Antibody variants against a Clostridium DUF1659 protein

The target was a small DUF1659 domain-containing protein from Clostridium. Its site comprised a helix with exposed hydrophobic side chains, the flanking loops and nearby strand residues.

Target sequence: MTESILTRISLEVEYKAGLDKEGKDVFKKQSFIGIKEDASDEALCIIGNSIGDVLDTQIYRVSKGLKYELINL

The binder was an antibody Fv, with its heavy chain (HC) and light chain (LC) each numbered sequentially.

Starting sequences: VH: EVQLVQSGAEVKKPGSSVKVSCKASGGNFSDDAISWVRQAPGQGLEWMGGILPYFDKANYAQKFQGRVTITADESTSTAYMELSSLRSEDTAVYYCARINPYSGNLEIWGQGTLVTVSS VL: NFMLTQPHSVSESPGKTVTISCTRSSGNIENYPVYWYQQRPGSAPTTVIYRNDKRASGVPDRFSGSIDSSSNSASLTISGLKTEDEADYYCQSNDYTLQQKVFGGGTKLTVL

All structures and binding outcomes here came from computation, and none from experiment. Each mutant was built on, and compared with, the best design so far, called the incumbent.

The first mutant was HC A33I/F55I with LC Y96H. HC A33 had rested on target V54, HC F55 among target L11, F32, I47 and I51, and LC Y96 along target D56, T57 and Q58. The set was predicted to be very harmful. No reliable complex emerged, so any explanation is an inference, but shrinking two well-packed aromatic side chains may have cost too much contact.

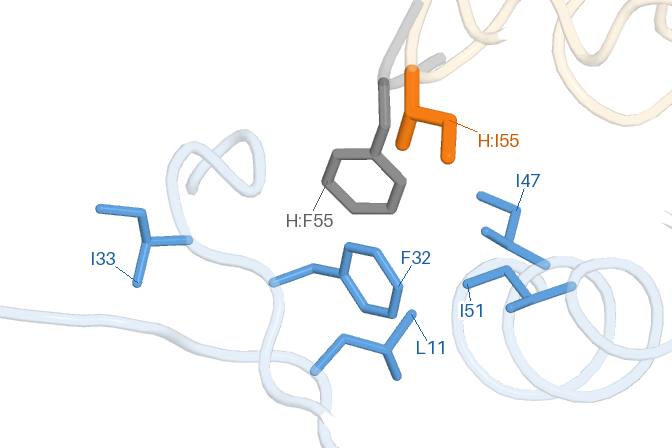
HC F55I near target L11, F32, I47 and I51, with the old side chain gray, the new one orange and target residues blue. Here and below, any dashes link polar atoms that lie close in one sampled model; only those that persist from model to model count as bonds in the text.

Next came HC N59L/I99R. HC N59 had hydrogen-bonded to the backbone of target V54 and touched target L55, while HC I99 lay against target D53. The modelled interaction got much weaker, and the binder's placement became uncertain. Leucine's side chain cannot form that hydrogen bond, which may have contributed.

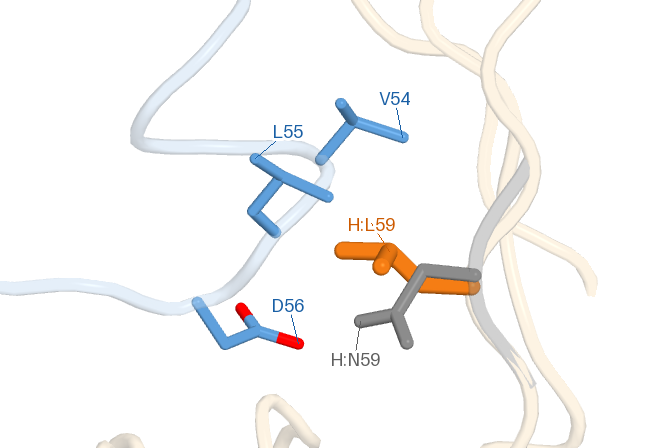
HC N59L, laid onto the incumbent's pose, beside target V54, L55 and D56.

The third mutant combined HC Y54R/P101Y with LC N94K. HC Y54 had contacted target I35, K36 and I47, bonding to the K36 backbone. HC P101 had met target I46, and LC N94 had grazed target D56. Predicted binding fell sharply, leaving no dependable contacts to inspect. Tyrosine may have been too bulky at HC 101, and arginine unwelcome beside the target's lysine.

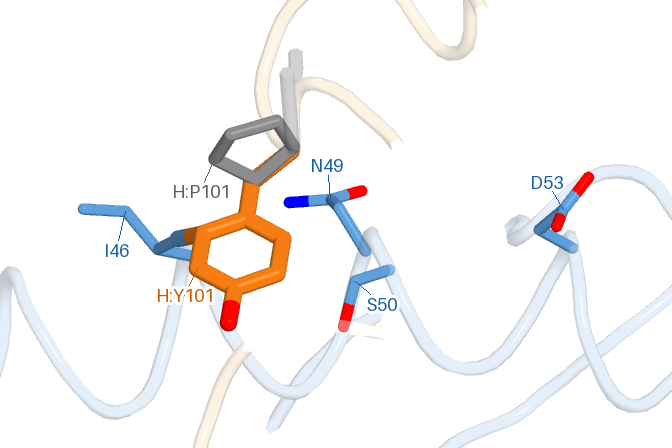
HC P101Y with target I46, N49, S50 and D53.

HC D32L/G50L/I51L/N100I altered residues with only faint contacts: HC D32 to target I46 and S50, HC G50 and I51 to target V54, and HC N100 to target D53. It was predicted to be very harmful and gave no trustworthy arrangement. Perhaps leucine did not fit where glycine had been, though no mutation was tested alone.

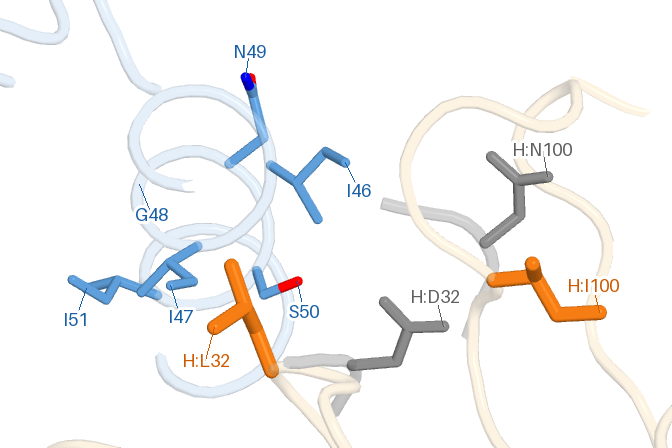
HC D32L/N100I, superimposed on the incumbent's pose, beside target I46 through I51.

The fifth mutant was HC D32Y/A58T with LC Q99R. HC D32 had skimmed target I46 and S50, HC A58 had no steady contact, and LC Q99 had bonded to the target L55 backbone and touched target T57. The modelled interaction got stronger, making this the incumbent. HC Y32 packed against target I46, HC T58 still lacked a steady partner, and LC R99 bonded to target Y15 while keeping T57. HC P101 shifted from target I46 to N49, and LC N94 settled against target D56. Covering an isoleucine with an aromatic ring plausibly helped, but the credit belongs to the set.

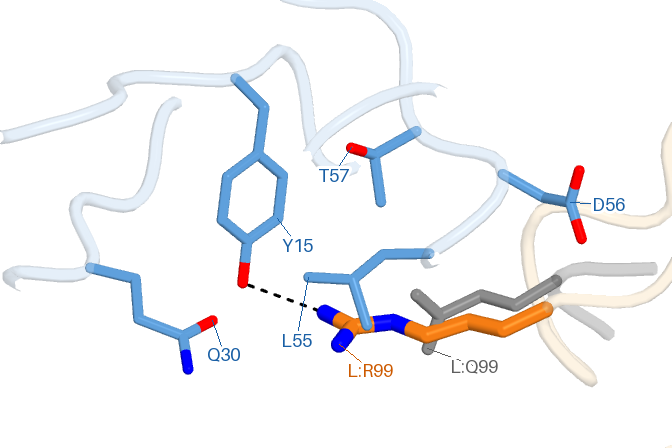
LC Q99R with target Y15, L55, D56 and T57.

In HC D31S with LC P33A, the old aspartate had touched target I47 and bonded through its backbone to target S50, while the proline had brushed target Q58. The pair was predicted to be harmful. HC S31 kept those contacts and added target I46, but LC A33 made no stable contact. Among other shifts, HC N59 lost its bond to the target V54 backbone, which may have outweighed the gains.

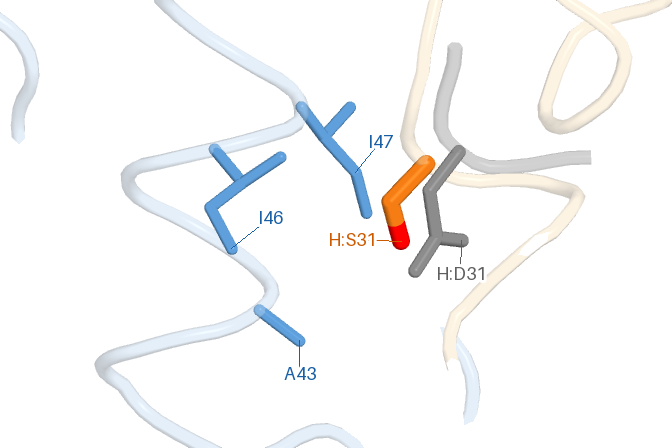
HC D31S with target A43, I46 and I47.

HC I51L/L52P/Y102R followed. HC I51 had scarcely reached target V54, HC L52 had lain across target S50, I51 and V54, and HC Y102 had covered target C45, I46 and N49. The modelled interaction got far weaker, with no credible docking. Proline may have distorted the second HC loop while removing a side chain suited to the hydrophobic helix.

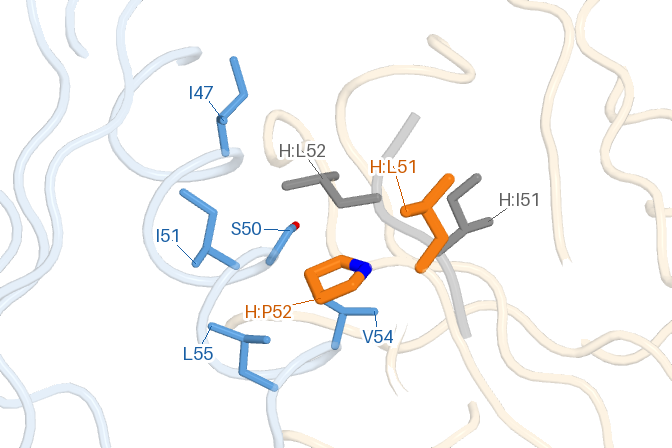
HC I51L/L52P, overlaid on the incumbent's pose, near target S50, I51 and V54.

The eighth mutant joined HC L52Y to LC N31Q/R99I/K101R. HC L52 had sat on the helix, the LC N31 backbone had bonded to target Q58, and LC R99 had met target Y15 and T57. LC K101 had bonded to the target D53 backbone and formed a salt bridge with target D56. The combination was predicted to be severely harmful, and its geometry was unresolved. Tyrosine may have crowded the helix, and arginine, although still positive, may not have matched lysine's fit.

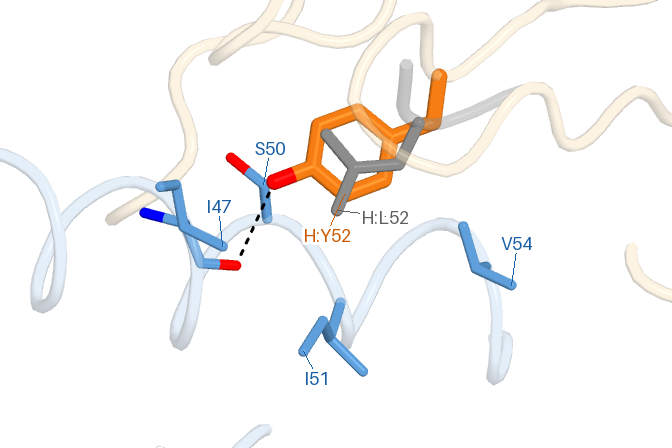
HC L52Y with target I47, S50, I51 and V54.

HC P101N with LC P33F replaced two prolines, the first against target N49 and the second just reaching target Q58. Modelled binding weakened greatly. Without a reliable complex, contacts could not explain why.

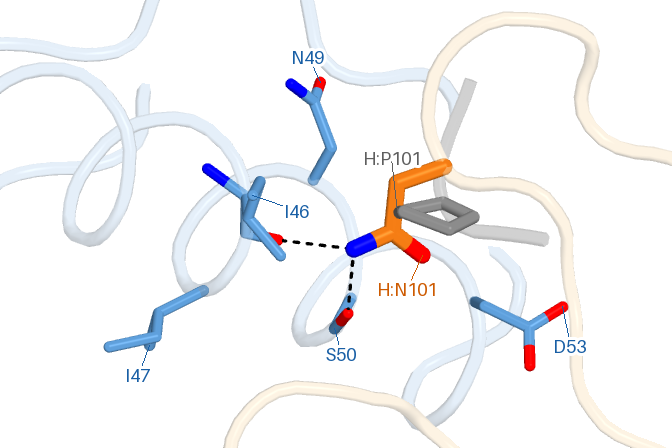
HC P101N with target I46, N49, S50 and D53.

The tenth mutant was HC D31F/G50S. HC D31 had contacted target I47 and S50, and HC G50 had hardly touched target V54. This pair was predicted to be helpful and became the incumbent. HC F31 kept its predecessor's contacts and added target A43, while HC S50 pressed against target V54. Elsewhere, HC K57 reached target V54, HC P101 regained target I46, and LC N94 hydrogen-bonded to target D56. Either mutation may have helped by covering more of the helix.

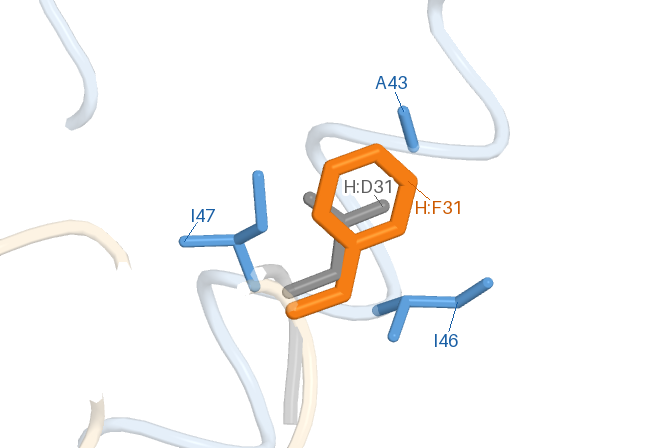
HC D31F with target A43, I46 and I47.

Then came HC F31D/K57L/P101A with LC R99Q, which returned HC 31 and LC 99 to their starting residues. HC F31 had touched target A43 and I47, HC K57 target V54 and L55, HC P101 target I46 and N49, and LC R99, by now, target L55 and T57. The modelled interaction got stronger, and all four mutations passed into the new incumbent. HC L57 nestled against target F32, I51 and V54. HC A101 kept only target I46, HC D31 gave up target A43, and LC Q99 again bonded to the target L55 backbone. Leucine probably suited its hydrophobic surroundings better than lysine, though its effect was not isolated.

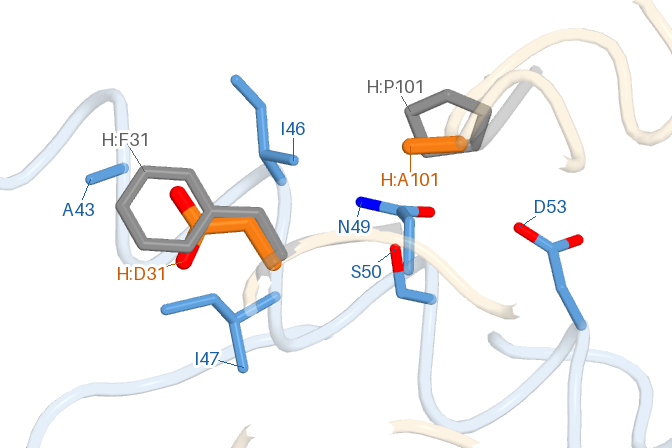
HC F31D/P101A with target A43, I46, I47, N49 and S50.

The twelfth mutant was HC N59K/A101T with LC N94H/Q100N. HC N59 had bonded to target D56 and the V54 backbone, and HC A101 had touched target I46. LC N94 had bonded to target D56, which LC Q100 only grazed. The set was predicted to be harmful. HC K59 touched target V54 but made neither bond, HC T101 bonded to target D53 and the S50 backbone, and both LC positions kept their contacts. HC A33 and L52 lost target V54, suggesting that new hydrogen bonds did not repay disturbed packing.

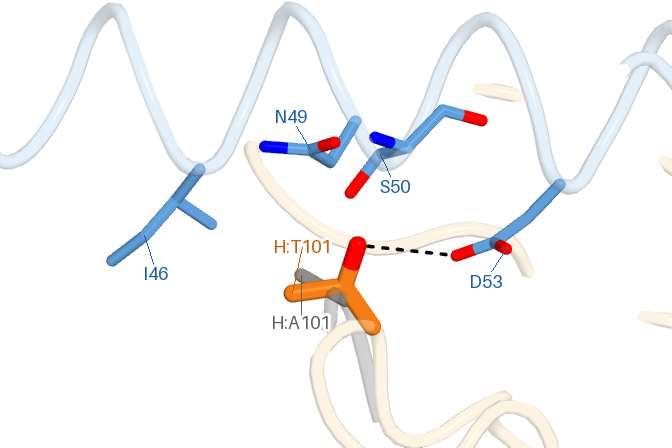
HC A101T with target I46, N49, S50 and D53.

HC Y32F/L52K/F55L/N59M changed, respectively, the residues facing target I46, the middle of the helix, the patch around target F32, and target V54 through D56. The modelled interaction got much weaker, and the binder could not be placed with confidence. Burying a charge at HC 52 and losing the HC N59 hydrogen bonds were both plausible costs.

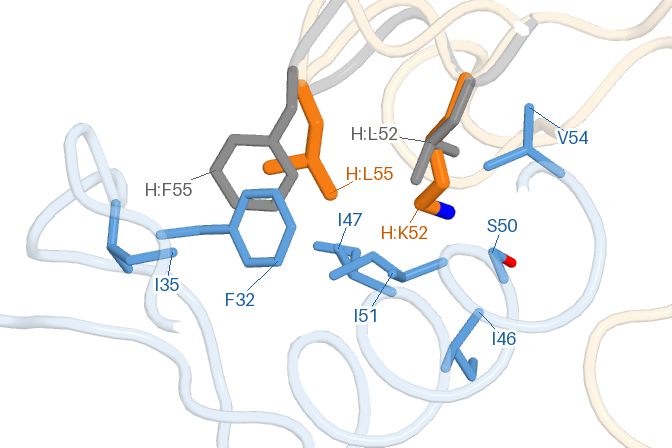
HC L52K/F55L, laid onto the incumbent's pose, near target F32, I35, I47, I51 and V54.

Another mutant paired HC L52M/N59K/A101L with LC Q100N. HC L52 had covered target S50, I51 and V54, HC N59 had bonded to target V54 and D56, HC A101 had met target I46, and LC Q100 had brushed target D56. It was predicted to be very harmful, with no settled binding mode. The milder twelfth mutant shared HC N59K and LC Q100N, so HC M52 or L101 may have caused the extra damage, although LC 94 also differed.

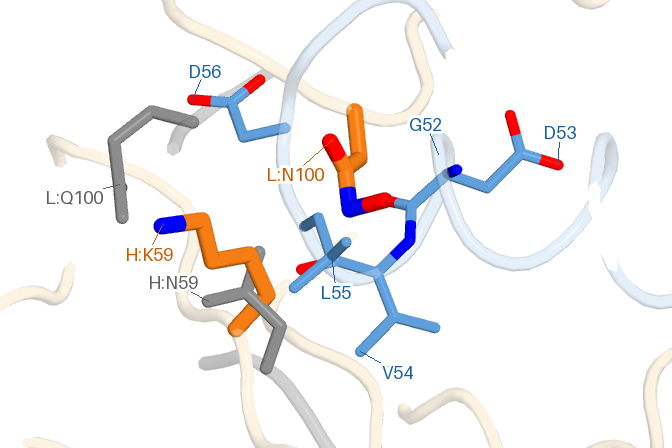
HC N59K and LC Q100N with target D53, V54, L55 and D56.

In HC Y32K/L52Q, the old tyrosine had leaned on target I46 and the leucine on target S50, I51 and V54. The modelled interaction got weaker. HC K32 only skimmed the helix, while HC Q52 kept leucine's partners and added a hydrogen bond to target S50. HC A33 lost target D53 and V54, and HC Y54 stopped packing against target K36. Flexible polar side chains probably covered this hydrophobic face less well.

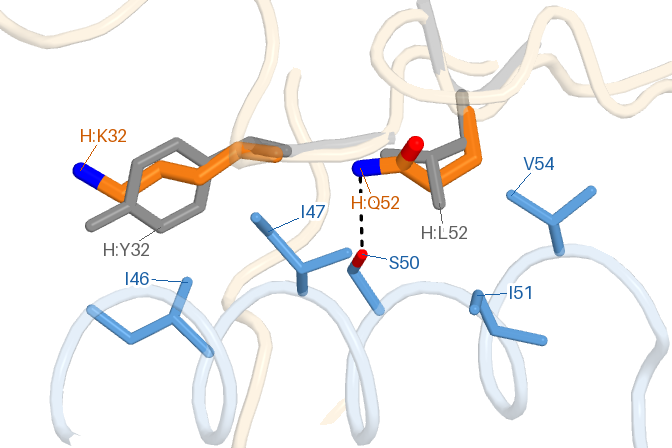
HC Y32K/L52Q with target I46, S50, I51 and V54.

The best design overall was the eleventh mutant, predicted to bind far better than the start, with a confidently modelled interface. It carried HC D32Y/G50S/K57L/A58T/P101A and the starting LC.

Final sequences: VH: EVQLVQSGAEVKKPGSSVKVSCKASGGNFSDYAISWVRQAPGQGLEWMGSILPYFDLTNYAQKFQGRVTITADESTSTAYMELSSLRSEDTAVYYCARINAYSGNLEIWGQGTLVTVSS VL: NFMLTQPHSVSESPGKTVTISCTRSSGNIENYPVYWYQQRPGSAPTTVIYRNDKRASGVPDRFSGSIDSSSNSASLTISGLKTEDEADYYCQSNDYTLQQKVFGGGTKLTVL

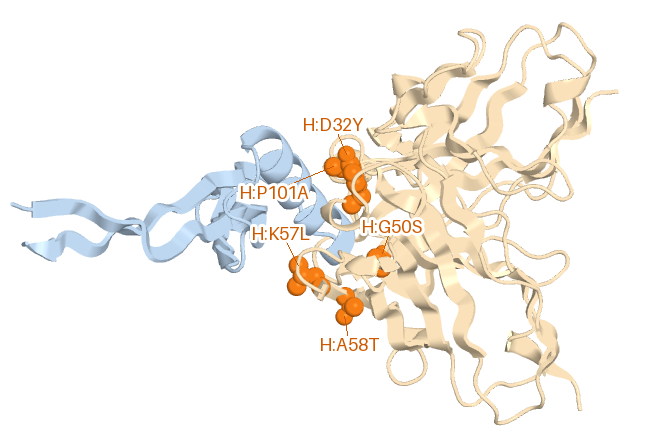
The whole final complex, with the target pale blue, the binder pale orange and side chains that differ from the start as orange spheres.

For this target, the predictions favored hydrophobic cover of the helix and neighboring strands: HC L52, F55 and L57 over target L11, F32, I47, I51 and V54, bordered by aromatic HC Y32 and Y102 at target I46. Small residues suited HC 33, 50 and 101, while HC 31 appeared to accept aspartate or phenylalanine. Polar contacts held the loops, with HC Y54 and E74 at target K36, and HC N59 and LC N94, Q99 and K101 around target L55 and D56, beside the ring of LC Y96. Since mutations always came in groups, lessons about single positions remain tentative. The predictions nonetheless argued against replacing HC L52, F55 or N59, putting bulky residues at HC 50 or 101, or trading hydrophobic packing for an extra hydrogen bond.